Researcher: The target is the C2 domain of rat phosphatidylinositol 3-kinase C2 domain-containing subunit gamma: HSPDKSPQVQLLMTYEDTKLTILVKHLKNIHLPDGSAPSAHVEIYLLPHPSEVRRKKTKCVPKCTDPTYNEIVVYDDVSGLQGHVLMLIVKSKTVFVGAVNIQLCSVPLNEEKWYPLGNSII

The starting antibody Fv is: VH: EVQLVESGGGLVQPGGSLRLSCAASGFTLDNTMINWVRQAPGKGLEWVGQIFSSNASGTTHYAESVKGRFTISRDDSKNSLYLQMNSLKTEDTAVYYCARESLLTPDDFYWGQGTTVTVSS VL: DIVMTQTPLSLSVTPGQPASISCKSSQSLLDRNGTNDLNWVLQKPGQSPQRLIYEASNRDSGVPDRFSGSGSGTDFTLKISRVEAEDVGVYYCMQEDGLWTFGQGTKLEIK

The two are predicted to dock like this:
Amino acid sequence: HSPDKSPQVQLLMTYEDTKLTILVKHLKNIHLPDGSAPSAHVEIYLLPHPSEVRRKKTKCVPKCTDPTYNEIVVYDDVSGLQGHVLMLIVKSKTVFVGAVNIQLCSVPLNEEKWYPLGNSII
Amino acid sequence: EVQLVESGGGLVQPGGSLRLSCAASGFTLDNTMINWVRQAPGKGLEWVGQIFSSNASGTTHYAESVKGRFTISRDDSKNSLYLQMNSLKTEDTAVYYCARESLLTPDDFYWGQGTTVTVSS
Amino acid sequence: DIVMTQTPLSLSVTPGQPASISCKSSQSLLDRNGTNDLNWVLQKPGQSPQRLIYEASNRDSGVPDRFSGSGSGTDFTLKISRVEAEDVGVYYCMQEDGLWTFGQGTKLEIK
Repeated sequence: HSPDKSPQVQLLMTYEDTKLTILVKHLKNIHLPDGSAPSAHVEIYLLPHPSEVRRKKTKCVPKCTDPTYNEIVVYDDVSGLQGHVLMLIVKSKTVFVGAVNIQLCSVPLNEEKWYPLGNSII
Repeated sequence: EVQLVESGGGLVQPGGSLRLSCAASGFTLDNTMINWVRQAPGKGLEWVGQIFSSNASGTTHYAESVKGRFTISRDDSKNSLYLQMNSLKTEDTAVYYCARESLLTPDDFYWGQGTTVTVSS
Repeated sequence: DIVMTQTPLSLSVTPGQPASISCKSSQSLLDRNGTNDLNWVLQKPGQSPQRLIYEASNRDSGVPDRFSGSGSGTDFTLKISRVEAEDVGVYYCMQEDGLWTFGQGTKLEIK
């Protein structure tokens, strides 16, 4: 029975005409190091990308272990998905909560999927 | 003990080349952003470029003043970054610093001690 | 490019008196979460730079509480409530909302 307590992020990705669209839907089972509920937001990087370096962020949801965002992030001028990595970093203000690197060539497009968040710096 | 140590500075003539190193200890380069910043004698800080070190790729960006002449690379086996400087100009004379910002622990921010590059005929 | 403008460029202060440094950015540094990607950096004579303040108002570890940062959007201020001799150096504001850019620096001297 024991429910999966690993932190996760739910995404839906689409790709058409060099336009990559990422719907950042939910986080699940996220906690601060002391075990309390974080006030989390998600920072998003697309690597590499030909436009500005500026990271994208979701809004913050205060004091919630399973927040919902349902926010869309768009990247234009993405020439194919091969060699691109999507990096998501979950933070509560300045406190790191979790992160994941996703190889875009292996992503199931047009399908909601949960990705585990790690806390490894390696 | 997180440390960044720059090396490779020296005297070089205009048009010459020089390779600077930034050796990291106390952390691995994965999931970090390392910036090169320079300071001409008596002047302020100027950003030169960055490398976004990730498991899948290392994306680089450069200031317009050095684009096409400077290249940042990494060597994971030595936990080090390099700044290759070609077609050097007297305006490139400066102390060069590498500075680390951790994407995973945002209150970790470190500067090296700098290495001096002098471009003079 | 985001341009950072500091005023004043030079400041001479009697020990024990307050000091104030202004920084303006050409674009808002305020993100969706009410956070400003603005740092204050001090370079003491003969030393490498060190960060004092991150996200406009948070002191780094070991930074005395006489240093405080404030402001939002495009206008930011660093205040030192009581200047001490060890505070001499050049203060830079720095944005990291995009590729890093620095203000021109403010040289703080003791009168």

How does it sit?

Modeller: Every structure and outcome here is a computed prediction, with no laboratory measurement behind it. Numbering is sequential along each chain, and residues without a heavy-chain or light-chain label are the target's.

Heavy-chain Phe52, Leu103 and Leu104 cover a hydrophobic patch of Tyr45, Leu47, Met87, Ile89, Phe96 and Ile121. Light-chain aspartates pair with a basic loop at Arg54, Arg55 and Lys57.

Researcher: Would ordering heavy-chain p.Phe52Ile and p.Asn55Ser with light-chain p.Arg32Tyr give me a better binder?

Modeller: Heavy-chain Phe52 rests on Tyr45, Leu47 and Met87, heavy-chain Asn55 grazes Asn101, and light-chain Arg32 pairs with Glu71. No, a worse binder is predicted. No reliable pose emerges, and no single mutation can be blamed.

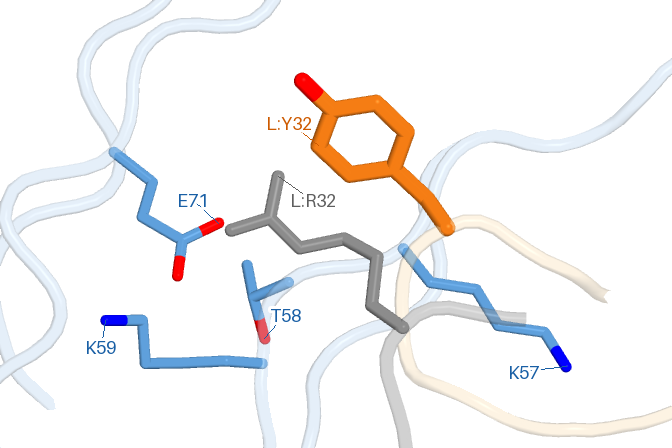
Light-chain p.Arg32Tyr overlaid on the earlier pose near Lys57 and Glu71, with the old side chain gray, the new orange and target residues blue. Each close-up shows one of several predicted models, with close polar atoms joined by dashes; the text goes by what most predictions agree on, which may be fewer bonds.

Researcher: Does binding survive light-chain p.Arg32Glu intact?

Modeller: This arginine forms the salt bridge with Glu71. No, predicted binding weakens. The pose is uncertain, but two facing carboxylates would plausibly repel.

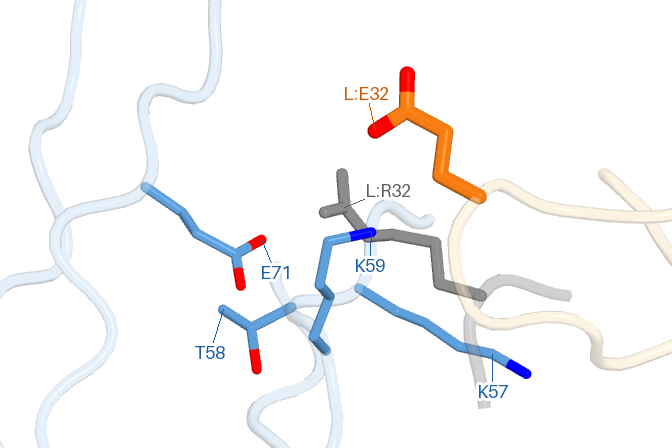
Light-chain p.Arg32Glu beside Thr58 and Glu71.

Researcher: What's heavy-chain p.Ser54Arg likely to do to binding?

Modeller: The serine only brushes Met87. Likely nothing. The arginine finds no lasting partner, suggesting this position contributes little.

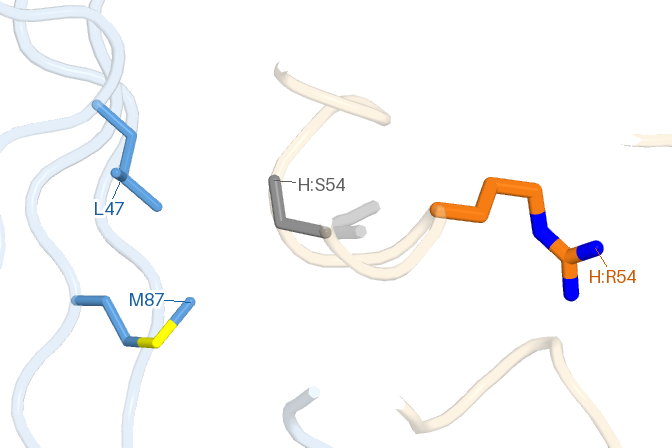
Heavy-chain p.Ser54Arg near Leu47 and Met87.

Researcher: Is heavy-chain p.Leu104Ile a gain-of-affinity mutation?

Modeller: This CDR-H3 leucine lies against Phe96 and Ile121. No, predicted affinity is about unchanged. Isoleucine keeps both contacts, so either hydrophobic shape seems to fit.

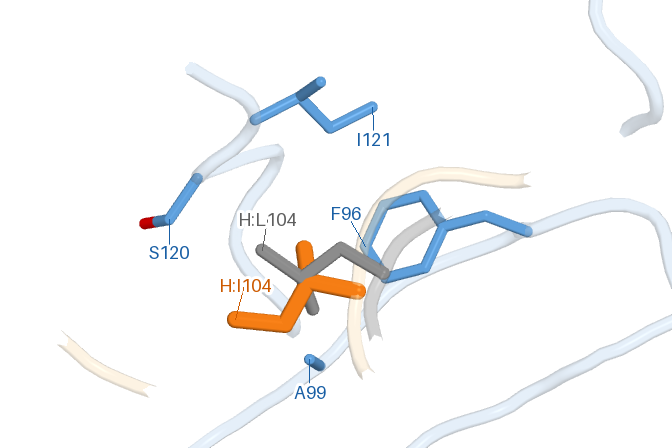
Heavy-chain p.Leu104Ile with Phe96 and Ile121.

Researcher: Does light-chain p.Asp31Gln compromise binding relative to the running best, still the starting design?

Modeller: This CDR-L1 aspartate forms a salt bridge with Lys57. No, it's a large predicted improvement and becomes the running best. Glutamine hydrogen-bonds to the backbone of Arg55 and Lys57 and lies along Lys56 and Lys57. The pose shifts, adding heavy-chain contacts with the target's Leu47, His49 and Ile122. The longer amide can donate hydrogen bonds, which probably suits this loop better than another charge.

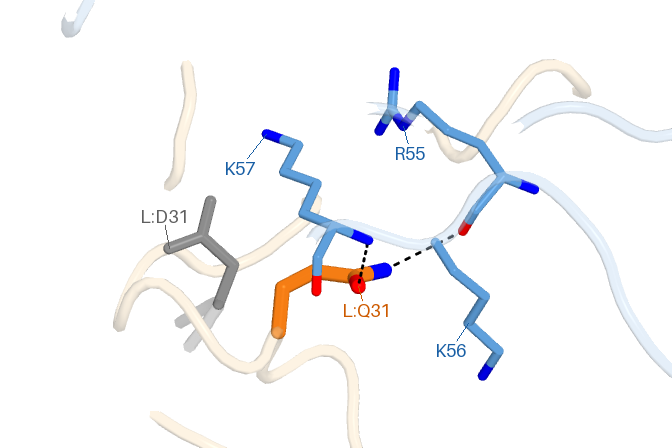
Light-chain p.Asp31Gln with Arg55, Lys56 and Lys57.

Researcher: Does the light-chain p.Asp97Tyr variant outperform the running best?

Modeller: This CDR-L3 aspartate pairs with Arg54. Yes, it is predicted to outperform, and it carries forward. Tyrosine leans on Val53 and hydrogen-bonds to Lys56, while heavy-chain Glu101 takes over Arg54. The gain may come from adding packing while Arg54 still has an acidic partner.

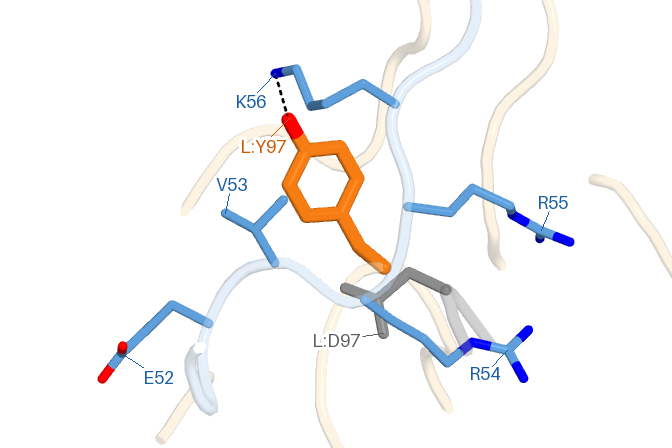
Light-chain p.Asp97Tyr near Val53, Arg54 and Lys56.

Researcher: Would ordering heavy-chain p.Thr59Trp and p.Leu103Ser with light-chain p.Gln31Asp give me a better binder?

Modeller: Heavy-chain Thr59 touches Pro48, heavy-chain Leu103 now covers Tyr45, Met87, Ile89 and Ile121, and light-chain Gln31 holds the basic loop's backbone. No, a far worse binder is predicted, with no dependable pose. Losing the glutamine and a central hydrophobic side chain could both hurt, but the three effects aren't separated.

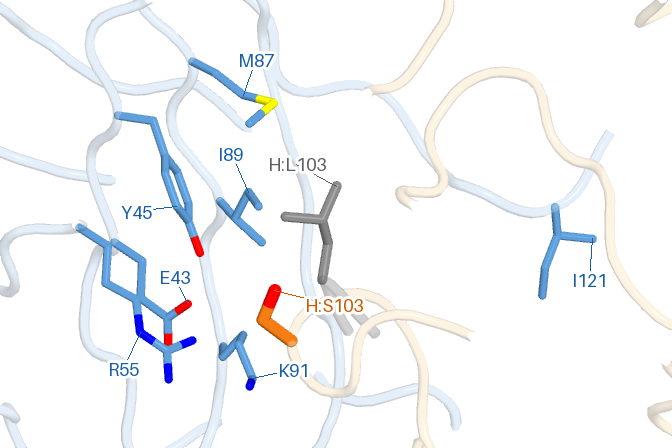
Heavy-chain p.Leu103Ser among Tyr45, Met87, Ile89 and Ile121.

Researcher: Does binding survive heavy-chain p.Asn31Asp and p.Asn55Leu with light-chain p.Gly98Arg?

Modeller: Both asparagines touch Ile121, heavy-chain Asn55 also bonds through its backbone to Asn101, and the glycine skims Ser51 through Arg54. No, modelled binding weakens. Both heavy-chain replacements still reach Ile121 and the arginine pairs with Glu52, but contacts elsewhere with His49, Arg54 and Met87 disappear. Those losses may outweigh the new salt bridge, though the responsible mutation is unclear.

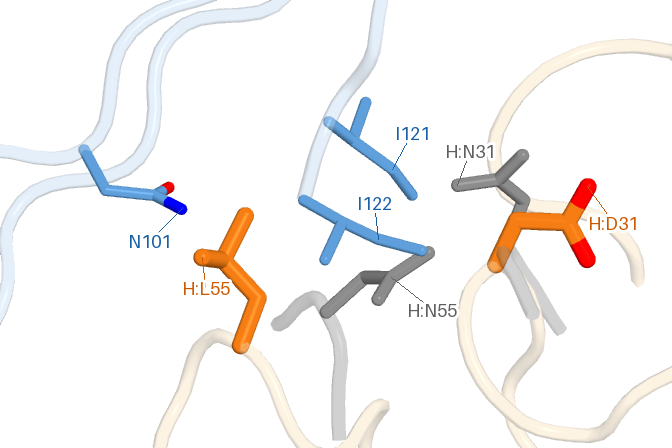
Heavy-chain p.Asn55Leu and p.Asn31Asp near Asn101, Ile121 and Ile122.

Researcher: What's heavy-chain p.Glu101His likely to do to binding?

Modeller: This CDR-H3 glutamate partners Arg54. Likely diminish it. Histidine hardly reaches Arg54, and the missing salt bridge is the probable cost.

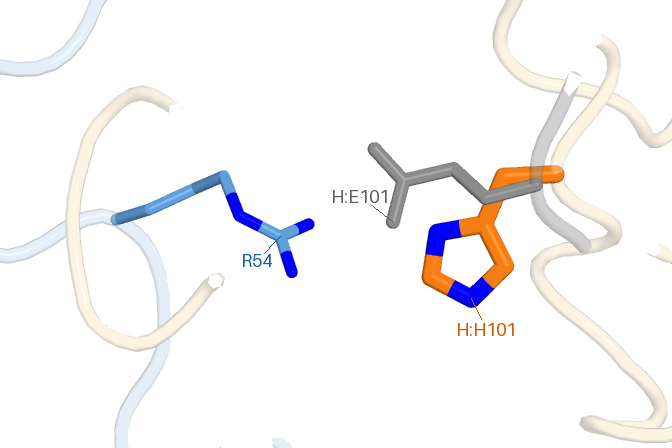
Heavy-chain p.Glu101His beside Arg54.

Researcher: Is light-chain p.Arg32Tyr alone a gain-of-affinity mutation?

Modeller: The arginine now contacts Thr58, Glu71 and the backbones of Lys57 and Ile72. No, computed affinity stays level. Tyrosine keeps the Lys57 backbone bond and rests against Thr58 and Glu71, so this salt bridge appears dispensable.

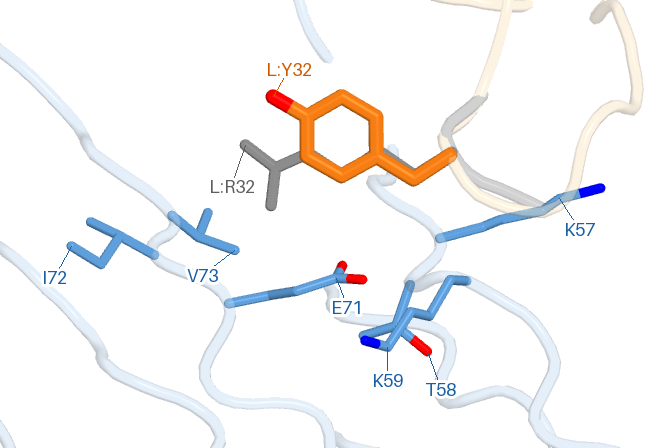
Light-chain p.Arg32Tyr with Lys57, Thr58, Glu71 and Ile72.

Researcher: Does heavy-chain p.Pro106Leu compromise binding?

Modeller: This CDR-H3 proline sits against Thr94. No, it is predicted to match the running best. Leucine only grazes Thr94, suggesting the proline's contact matters little.

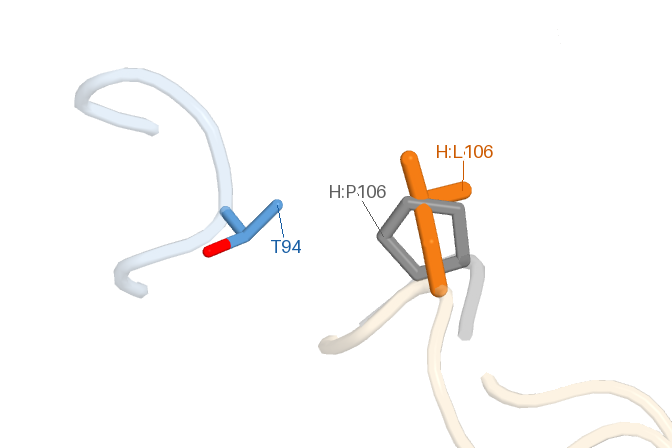
Heavy-chain p.Pro106Leu beside Thr94.

Researcher: Does the light-chain p.Asp37Trp variant outperform the running best?

Modeller: This CDR-L1 aspartate bridges Arg55 and Lys57. No, it is predicted to underperform by a wide margin. Tryptophan lies along Arg55 through Lys57, but both salt bridges vanish, as do some heavy-chain contacts. Bulk apparently cannot replace charge here.

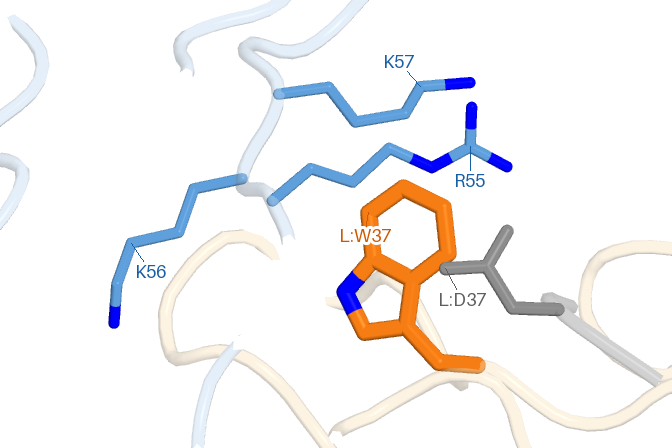
Light-chain p.Asp37Trp with Arg55, Lys56 and Lys57.

Researcher: Would ordering heavy-chain p.Thr59Met give me a better binder?

Modeller: This CDR-H2 threonine touches Pro48. No, an equivalent binder is expected. Methionine also reaches Leu47, and the contacts don't explain why that brings no gain.

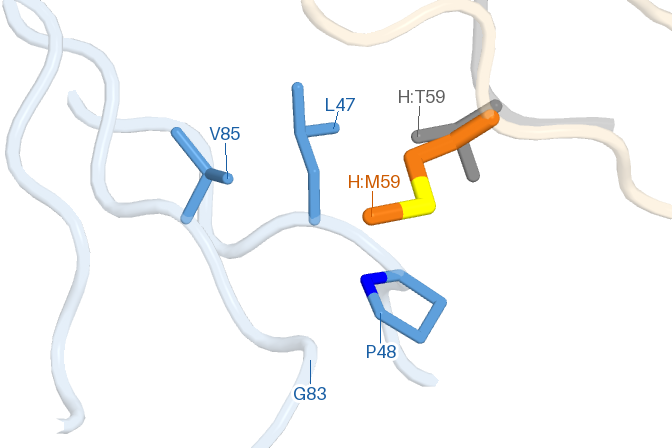
Heavy-chain p.Thr59Met near Leu47 and Pro48.

Researcher: Does binding survive light-chain p.Leu99Tyr intact?

Modeller: This CDR-L3 leucine nestles against His49 and Ser51, sharing a backbone hydrogen bond with Ser51. No, predicted binding weakens. The backbone bond moves to Glu52, and heavy-chain Phe52 loses Tyr45 and His49. The larger ring probably disturbs neighbouring packing.

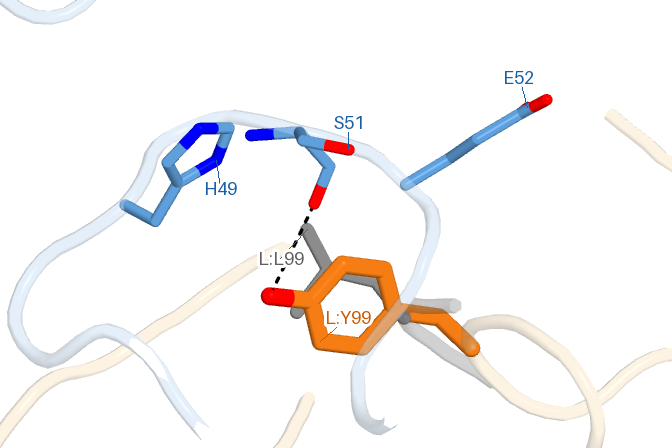
Light-chain p.Leu99Tyr with His49, Ser51 and Glu52.

Researcher: What are heavy-chain p.Met33Ile, p.Ser57Leu and p.Leu103Phe together likely to do to binding?

Modeller: The methionine touches Arg54, the serine skims Leu47 and Val85, and the leucine covers the hydrophobic patch. Likely nothing. Isoleucine largely lets go of Arg54, the new leucine meets Val85, and phenylalanine retains Tyr45, Met87 and Ile89. Small gains and losses may cancel.

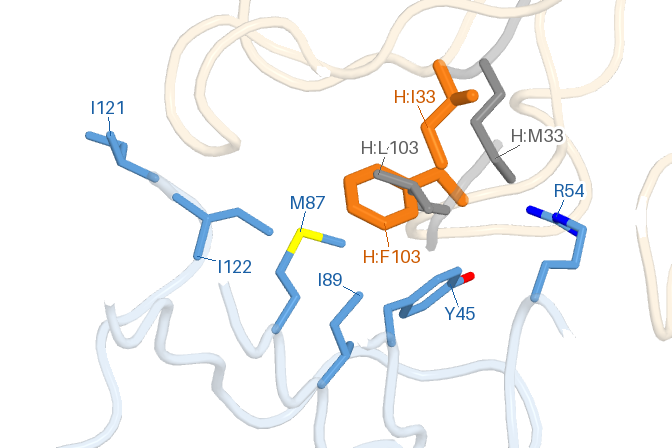
Heavy-chain p.Leu103Phe and p.Met33Ile near Tyr45, Arg54, Met87 and Ile89.

Researcher: Is heavy-chain p.Asn31Tyr a gain-of-affinity mutation?

Modeller: This CDR-H1 asparagine rests on Ile121. No, predicted affinity is essentially unchanged. Tyrosine reaches Met87 while heavy-chain Leu103 loses Met87 and Ile121, which looks like an even trade.

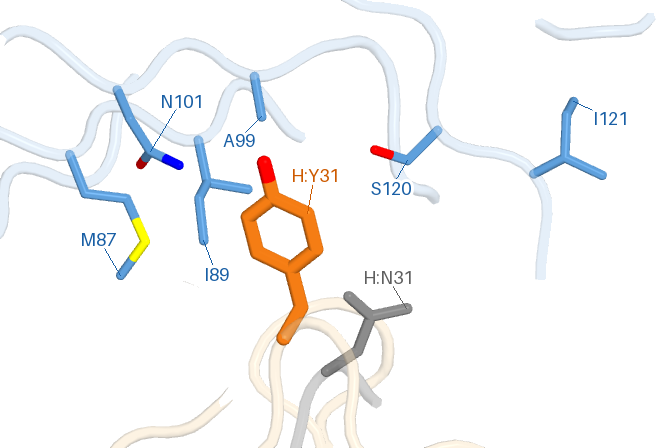
Heavy-chain p.Asn31Tyr near Met87 and Ile121.

Researcher: Do heavy-chain p.Ser57Leu and p.Asp107Leu with light-chain p.Gly98Ser compromise binding?

Modeller: Heavy-chain Ser57 brushes Leu47 and Val85, heavy-chain Asp107 has no stable target partner, and light-chain Gly98 skims Ser51 through Arg54. No, it's a predicted improvement and becomes the running best. Heavy-chain Leu57 meets Val85, heavy-chain Leu107 meets Thr94, and light-chain Ser98 meets Glu52. Hydrogen bonds also appear elsewhere, to His49 and the Thr94 backbone. Added packing plausibly helps, but no mutation can be credited alone.

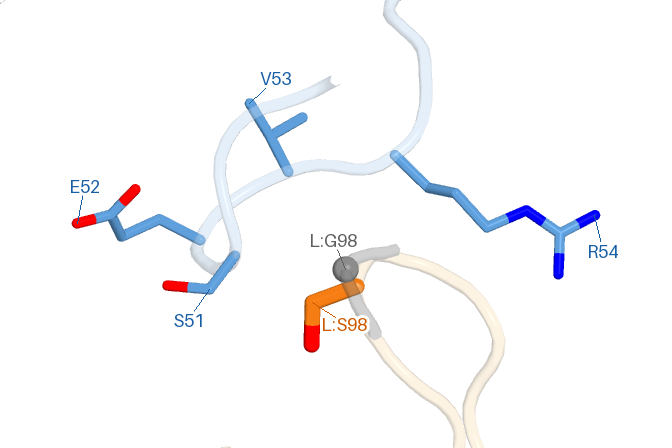
Light-chain p.Gly98Ser beside Ser51, Glu52, Val53 and Arg54.

Researcher: Which design ranks highest overall?

Modeller: The one carrying light-chain p.Asp31Gln, p.Asp97Tyr and p.Gly98Ser with heavy-chain p.Ser57Leu and p.Asp107Leu. It has a confidently modelled interface and is predicted to bind far better than the start.

Its sequence is: VH: EVQLVESGGGLVQPGGSLRLSCAASGFTLDNTMINWVRQAPGKGLEWVGQIFSSNALGTTHYAESVKGRFTISRDDSKNSLYLQMNSLKTEDTAVYYCARESLLTPLDFYWGQGTTVTVSS VL: DIVMTQTPLSLSVTPGQPASISCKSSQSLLQRNGTNDLNWVLQKPGQSPQRLIYEASNRDSGVPDRFSGSGSGTDFTLKISRVEAEDVGVYYCMQEYSLWTFGQGTKLEIK

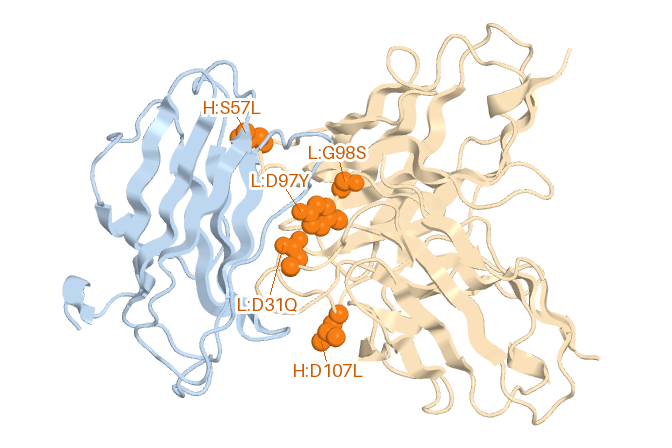
The whole final complex, with the target pale blue, the binder pale orange and side chains that differ from the start as orange spheres.

Researcher: What does this target want from a binder?

Modeller: Along the basic loop, the predictions favor acids at light-chain 37, for Arg55 and Lys57, and heavy-chain 101, for Arg54. Yet they prefer neutral side chains to aspartate nearby: glutamine at light-chain 31 to bond with the backbone, and tyrosine at light-chain 97 to cover Val53.

On the hydrophobic patch, they favor keeping nonpolar side chains at heavy-chain 52, 103 and 104. Around it, they favor leucines at heavy-chain 57 and 107 together with serine at light-chain 98. Of these positions, only heavy-chain 104 is varied alone, so the rest are less certain.

They argue against glutamate at light-chain 32 facing Glu71, giving up either key acid, and bulky aromatic rings at light-chain 37 or 99.